Client: My target is a DUF5615 domain-containing protein from Cytophagia, possibly just one domain of it: MKLLLDENVDVRFKFRFENTIHEVFTVRDMEWNGIKNGKLLQLAAEKGFNAFLCVDKNLPYQQNLTTLALPVIVLNVHRNVLPSLKQLLPDLLVLLNQTLKNQVYIVG

My starting binder is this nanobody: QVQLVESGGGSVQPGESLRLSCQASGRISDFATVAWYRQAPGKQRELVARITSDGSTEYGDSAWGRFTISRDNTRNTVYLQMTSLNVEDTAVYYCNGFRNVDRIFGILRVYWGRGTQVTVSS

In silico complex, binder last:
């Protein structure tokens, strides 16, 4: 999959996908900082992204979920730090091996 | 706080059978899907069987013809009946579920059990 990490996800998390088939980019890598979430998801879909990964638990409630442009995965961690994100990686990788609907998935 | 708890693992000899149980502390009917995955030492987690809320099933290549997944909503349990076990089936077996947390907005939460060990050895 081609994955977009939200700016608030620790950038070092993308390197945990090195030995996988997934290509991972950050919002910063794309120079999309400051783009509003609805527009951001639309742009990501247009650029061939397959999912958006974030840590913002409120993001699903800020979206028009009837028109979600791509799957949104919320990484539900108590602390937004690399060790906590790494603990979700096995569960996340299993989820990513499935065809995802344009829905919100909460991991963790 | 919803949890998935596996049980029924153990040590058996080749050719024997085991039945694994995955029990939800909430209602199992709230799950859009429930699945069994397994992970052998040094391998990635792989799908064994999946059951959807409408009763549709899917099986991984290694499980086809030997394993049966079923759901019992009255017991809040999903079962994996394993037959003709061999040493390659030795793994930790994990229960996985996608729970509807908001059916109106289509929000799913992913749950994993802690796993149950199955060991097949002669």
């Amino acid at each position: 999959m081609k994955l977009l990490l939200d700016e608030n996800v620790d950038v070092r998390f993308k390197f945990r996908f090195e030995n996988t088939i997934h290509e991972v980019f950050t919002v910063r890598d794309m120079e999309w900082n400051g783009i509003k979430n609805g527009k951001l998801l639309q742009l990501a879909a247009e650029k061939g992204f397959n999912a958006f990964l974030c840590v913002d638990k409120n993001l699903p409630y800020q979206q028009n979920l009837t028109t979600l442009a791509l799957p949104v995965i919320v990484l539900n961690v108590h602390r937004n730090v690399l060790p906590s994100l790494k603990q979700l990686l096995p569960d996340l990788l299993v989820l990513l091996n499935q065809t995802l609907k344009n829905q919100v998935y909460i991991v963790g | 706080q919803v949890q998935l708890v596996e049980s029924g693992g153990g040590s058996v000899q080749p050719g024997e059978s085991l039945r694994l149980s995955c029990q939800a502390s909430g209602r199992i009917s709230d799950f859009a899907t429930v699945a069994w995955y397994r992970q052998a030492p040094g391998k990635q987690r792989e799908l064994v069987a999946r059951i959807t809320s409408d009763g549709s099933t899917e099986y991984g290549d290694s499980a086809w013809g030997r394993f049966t997944i079923s759901r019992d909503n009255t017991r809040n349990t999903v079962y994996l009946q394993m037959t003709s076990l061999n040493v390659e089936d030795t793994a930790v077996y994990y229960c996985n579920g996608f729970r509807n947390v908001d059916r109106i907005f289509g929000i799913l939460r992913v749950y994993w059990g802690r796993g149950t060990q199955v060991t097949v050895s002669s």

How does it sit on the target?

Consultant: It has no reliably predicted position. All the structures and binding effects we discuss are computed, not measured. Residues are numbered sequentially along each chain, without an antibody numbering scheme.

Client: The first round swaps a glycine in the binder's CDR3, which has no contacts we can assign. Is binding enhanced by G106N?

Consultant: Yes, it is predicted to be enhanced, and this becomes the working design. The nanobody now adopts a defined pose, with N106 brushing target Q103 and V104. Such light contact explains little, but replacing flexible glycine may steady the loop.

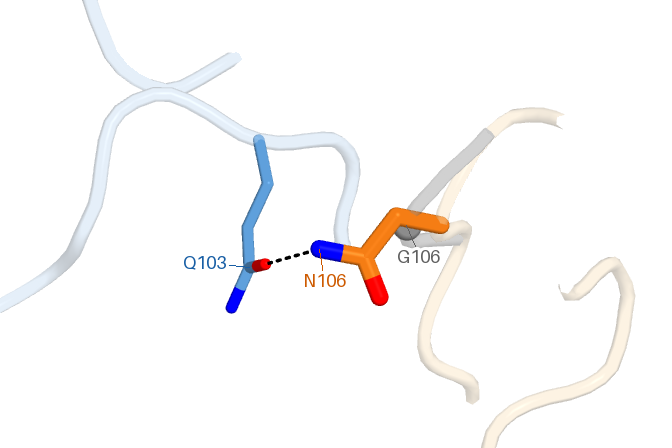
G106N beside target Q103, with the old side chain gray, the new one orange and target residues blue. The close-ups each come from a single predicted structure, whose polar contacts are dashed; the text goes by what most predictions agree on, which may be fewer bonds.

Client: Binder F98, in CDR3, rests against target L95, Q98 and Y105, while N106 grazes Q103 and V104. Is the F98S plus N106V variant a stronger binder?

Consultant: No, it's predicted to be much weaker, so both are dropped. No dependable pose remains. Serine probably cannot cover the surface that phenylalanine does, though valine could share the blame.

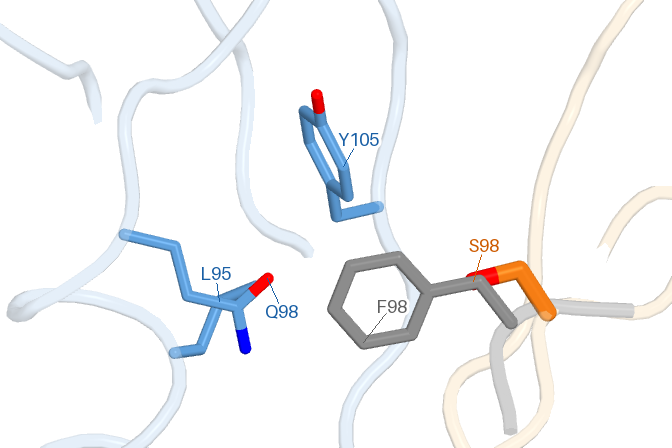
F98S with target L95, Q98 and Y105.

Client: Also in CDR3, I107 lies against target Y61, L65, V104 and I106. Binder L108 touches target Q103 and Y105, and its backbone hydrogen-bonds to those of V104 and I106. How does I107L with L108V change affinity?

Consultant: It probably lowers it sharply, so we keep neither. The model can no longer place the binder. This stretch pairs with a target strand, and side-chain shape may matter there even when both replacements stay hydrophobic.

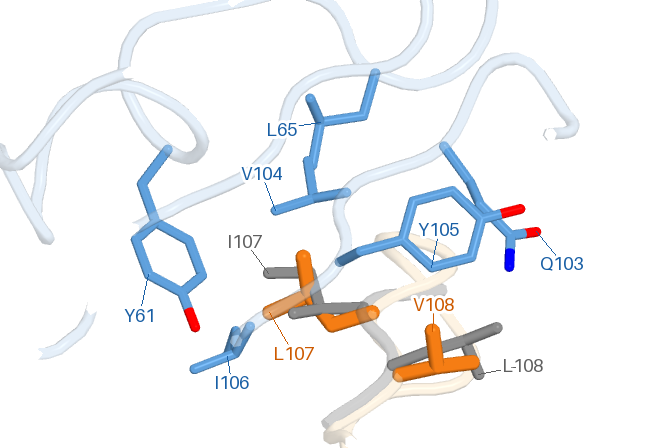
I107L and L108V with target Y61, L65 and Q103 through I106.

Client: Take binder F98, on target L95, Q98 and Y105, and I107, on Y61, L65, V104 and I106. Is binding enhanced by F98K with I107Y?

Consultant: No, it is predicted to be greatly diminished, and the working design stands. The pose becomes uncertain. Lysine brings charge to a largely nonpolar patch and tyrosine may crowd its site; either could be responsible.

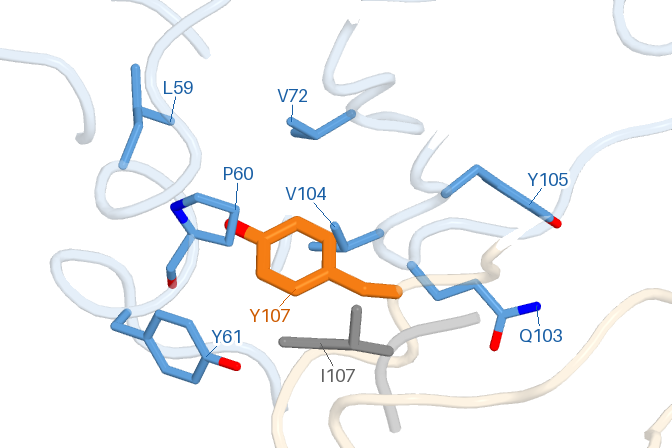
I107Y laid onto the earlier design's pose, with target residues including P60, Y61 and V104.

Client: Binder T33, in CDR1, has no consistent partner, and F105, in CDR3, leans on target L65. Is the T33Q plus F105Y variant a stronger binder?

Consultant: Yes, stronger in the prediction, and both swaps join the working design. Q33 hydrogen-bonds to target Q98, plausibly thanks to its longer reach. Binder Y105 keeps target L65 and adds Y61. This round cannot divide the credit.

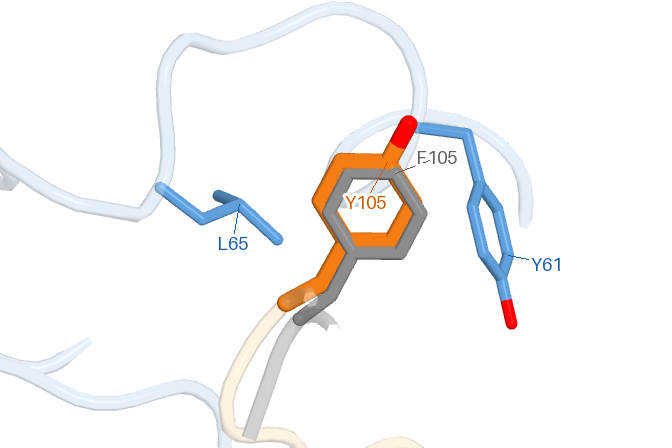
F105Y with target Y61 and L65.

Client: R109, in the binder's CDR3, touches target I106 and hydrogen-bonds to the backbone of G108. How does R109W change affinity?

Consultant: It probably lowers it, so arginine stays. Tryptophan retains I106 but loses the hydrogen bond. Binder V110 gains contact with target I106 and V107, while binder L108 leaves Q103. Arginine's long, polar side chain seems better suited to reaching the target's end.

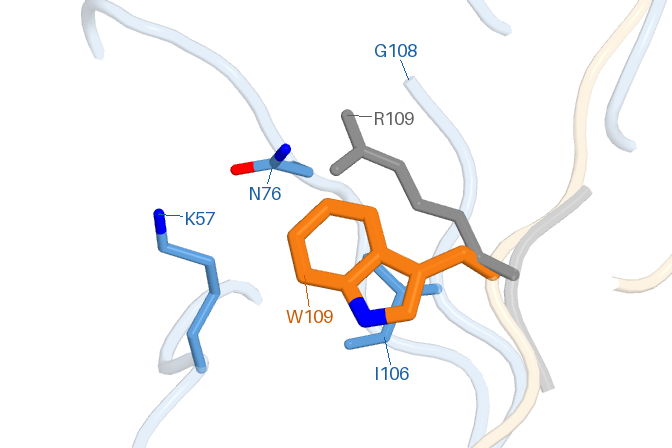
R109W with target K57, N76, I106 and G108.

Client: Binder I107 still meets target Y61, L65, V104 and I106. Is binding enhanced by I107V?

Consultant: No, the prediction is essentially unaltered, and we retain isoleucine. The shorter valine holds target V104 and I106 but gives up Y61 and L65, suggesting that the strand contacts matter more.

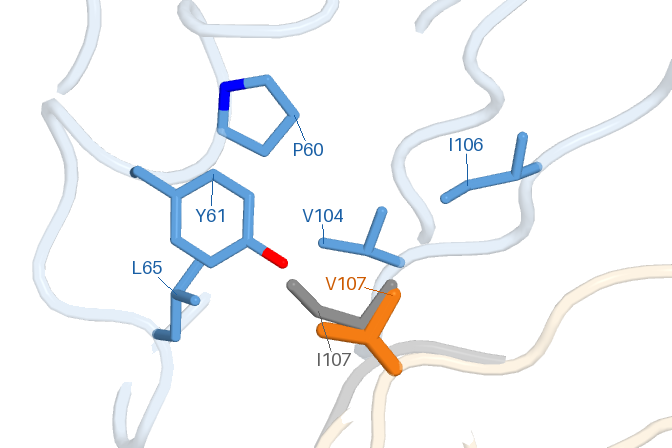
I107V with target P60, Y61, L65, V104 and I106.

Client: D102, in the binder's CDR3, only skims target Y61. Is the D102N variant a stronger binder?

Consultant: No, it's expected to bind about as well, so D102 remains. Asparagine skims Y61 too, and the charge appears unimportant at this edge.

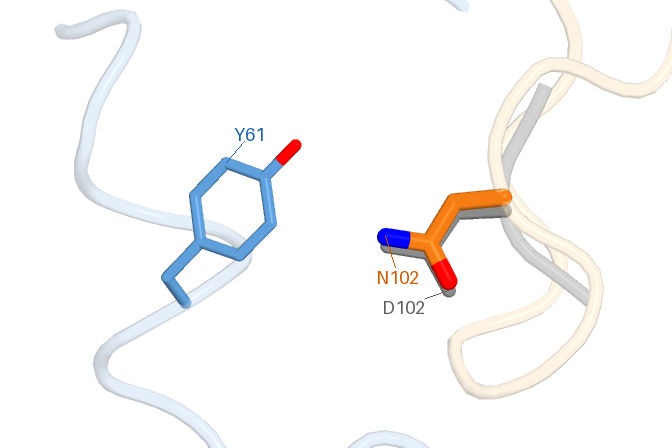
D102N beside target Y61.

Client: Binder F98 covers target L95, Q98 and Y105, and I107 covers Y61, L65, V104 and I106. How does F98Y with I107L change affinity?

Consultant: It probably lowers it greatly, and both are discarded. No trustworthy pose emerges. The added hydroxyl or leucine's different branching could spoil a close fit, but the pair doesn't tell us which.

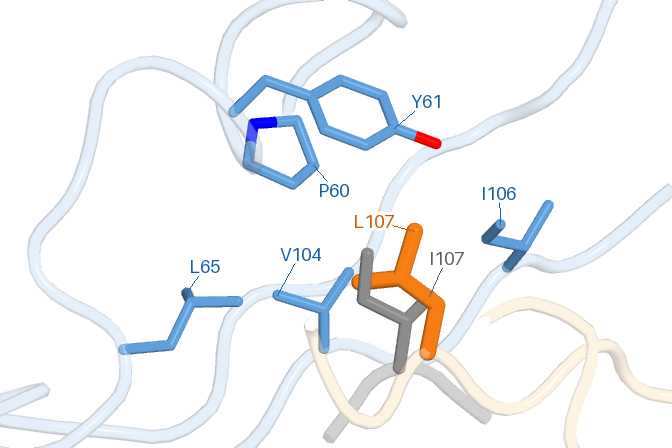
I107L with target P60, Y61, L65, V104 and I106.

Client: Binder N106 grazes target Q103 and V104. L108 contacts Q103 and Y105, with backbone bonds to V104 and I106. Is binding enhanced by N106L with L108W?

Consultant: No, predicted binding is strongly diminished, so neither is kept. Those contacts all survive, and W108 even adds a hydrogen bond to target Q103, although binder I107 loses L65. The contacts don't explain so large a drop.

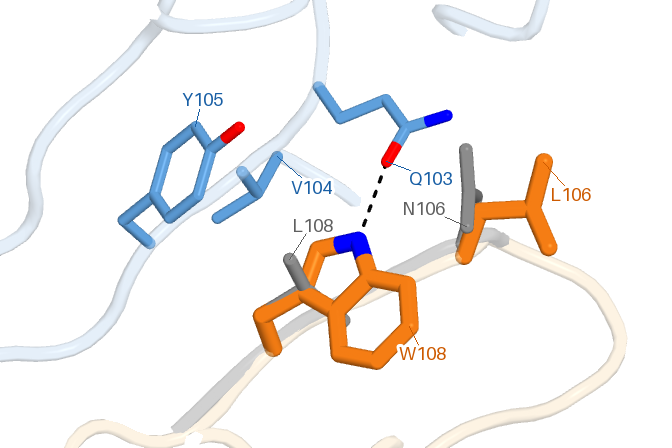
N106L and L108W with target Q103, V104 and Y105.

Client: V110, in the binder's CDR3, makes a backbone-to-backbone hydrogen bond with target I106. Is the V110M variant a stronger binder?

Consultant: Yes, it's predicted to be far stronger, and M110 enters the working design. It keeps that bond and reaches D91, V94 and L95 on a target helix, while framework W112 gains a hydrogen bond to D91. Binder F98 loses target Q98, and I107 loses L65. Methionine's long, flexible side chain likely fills space that valine cannot reach.

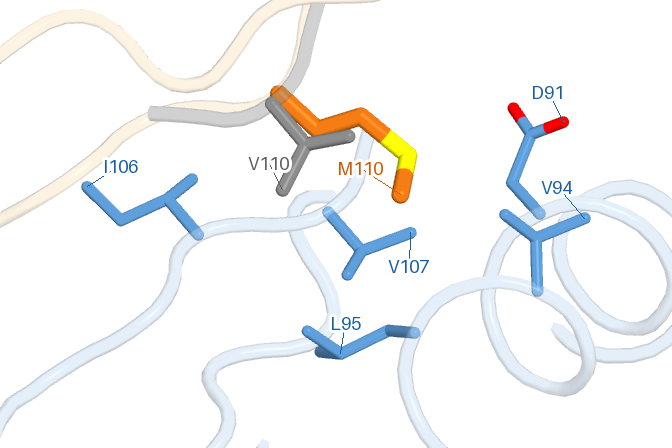
V110M with target D91, V94, L95, I106 and V107.

Client: Binder I107 now nestles against target P60, Y61, V104 and I106. How does I107L alone change affinity?

Consultant: It probably lowers it, so isoleucine stays. Leucine touches the same residues, so the contacts offer no explanation. Isoleucine and the tolerated valine both branch next to the backbone, which favors a strand conformation and may be what matters.

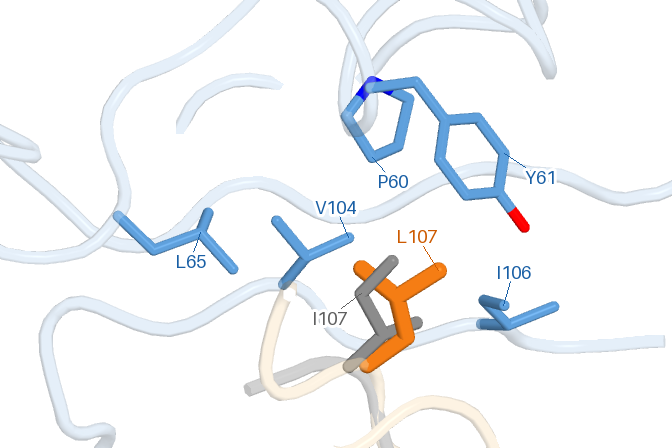
I107L with target P60, Y61, L65, V104 and I106.

Client: The binder's I104, in CDR3, makes glancing contact with target L65. Is binding enhanced by I104R?

Consultant: No, computed binding is essentially unaltered, and we leave it out. Arginine finds no lasting partner, so that light contact seems dispensable.

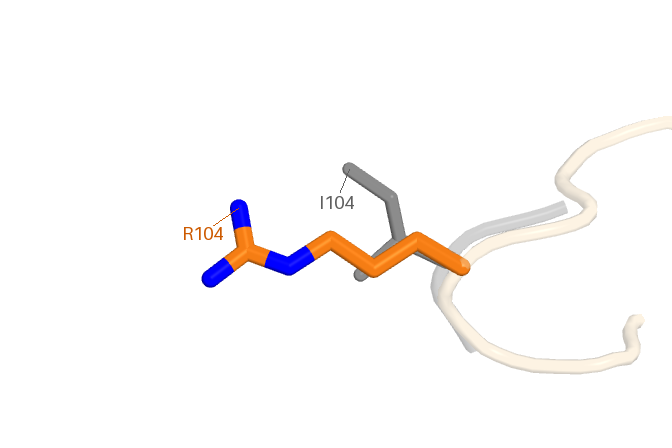
I104R, with no target residue close enough to draw.

Client: Binder F31, in CDR1, has no regular contact, and I104 just reaches target L65. Is the F31W plus I104R variant a stronger binder?

Consultant: No, it's modelled to bind about as well, and the working design stands. Neither new side chain engages the target consistently. Binder I107 loses target P60, apparently at little cost.

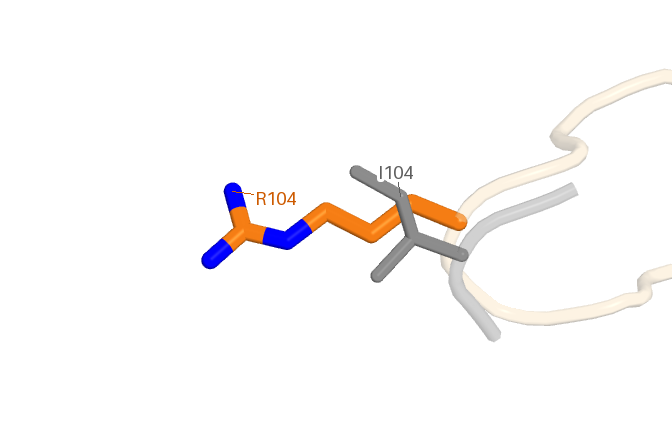
I104R in the paired variant, with no target residue near enough to show.

Client: And how does F31W alone change affinity, given that binder F31 has no settled partner?

Consultant: It probably leaves it unchanged, so F31 remains. Tryptophan finds no partner either, presumably because this position lies outside the interface.

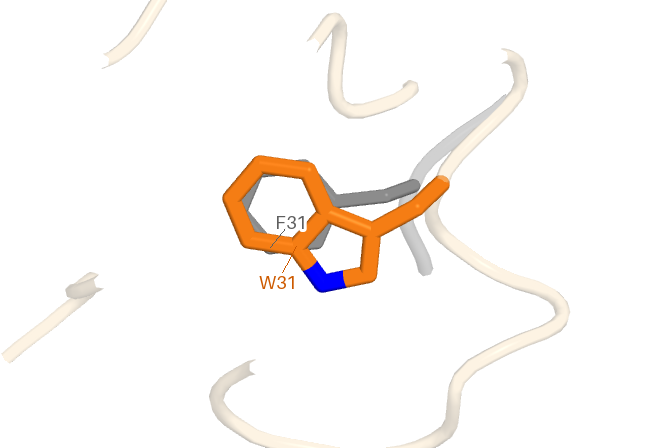
F31W, with no target residue within drawing range.

Client: Binder Y105 sits against target Y61 and L65. Is binding enhanced by Y105N?

Consultant: No, it is predicted to be essentially unaltered, and tyrosine stays. Asparagine keeps L65 but loses Y61, and binder I107 loses P60. An aromatic ring seems optional here.

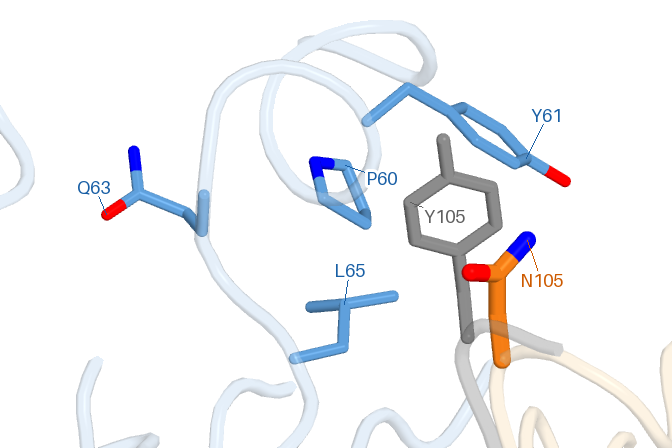
Y105N with target P60, Y61, Q63 and L65.

Client: Which design comes out best overall?

Consultant: The one carrying T33Q, F105Y, G106N and V110M. It has a confidently modelled interface and is predicted to bind far better than the start. Its sequence is: QVQLVESGGGSVQPGESLRLSCQASGRISDFAQVAWYRQAPGKQRELVARITSDGSTEYGDSAWGRFTISRDNTRNTVYLQMTSLNVEDTAVYYCNGFRNVDRIYNILRMYWGRGTQVTVSS

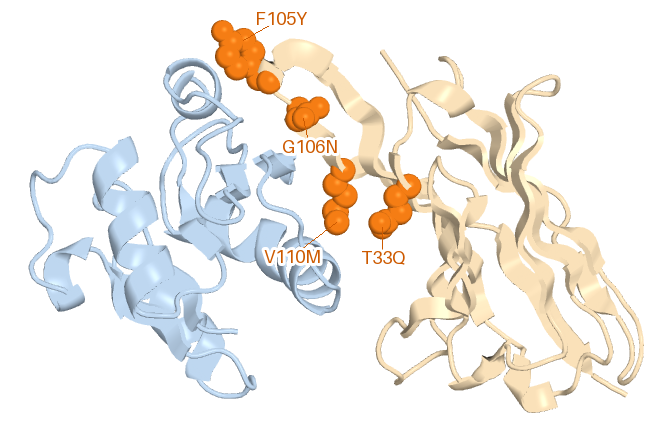
The whole final complex, with the target pale blue, the binder pale orange and side chains that differ from the start as orange spheres.

Client: So what does this target want from a binder?

Consultant: The predictions favor a CDR3 that pairs with the target's V104 to I106 strand through the backbones of binder L108 and M110, with hydrophobic side chains on either side. They favor isoleucine or valine at binder 107, facing target V104 and I106, and long, flexible methionine at 110, reaching the helix at D91, V94 and L95. Binder R109 supplies a hydrogen bond to target G108. Around that core, binder Q33 and R50 meet target Q98, Y37 meets V94, and W112 bonds to D91.

They also favor keeping binder F98 against target L95 and Y105, along with N106 and L108, though the replacements that fare badly there all come in pairs. Avoid glycine at binder 106, leucine at 107 and tryptophan at 109. The swaps tried at binder 31, 102 and 104, and asparagine at 105, make little predicted difference.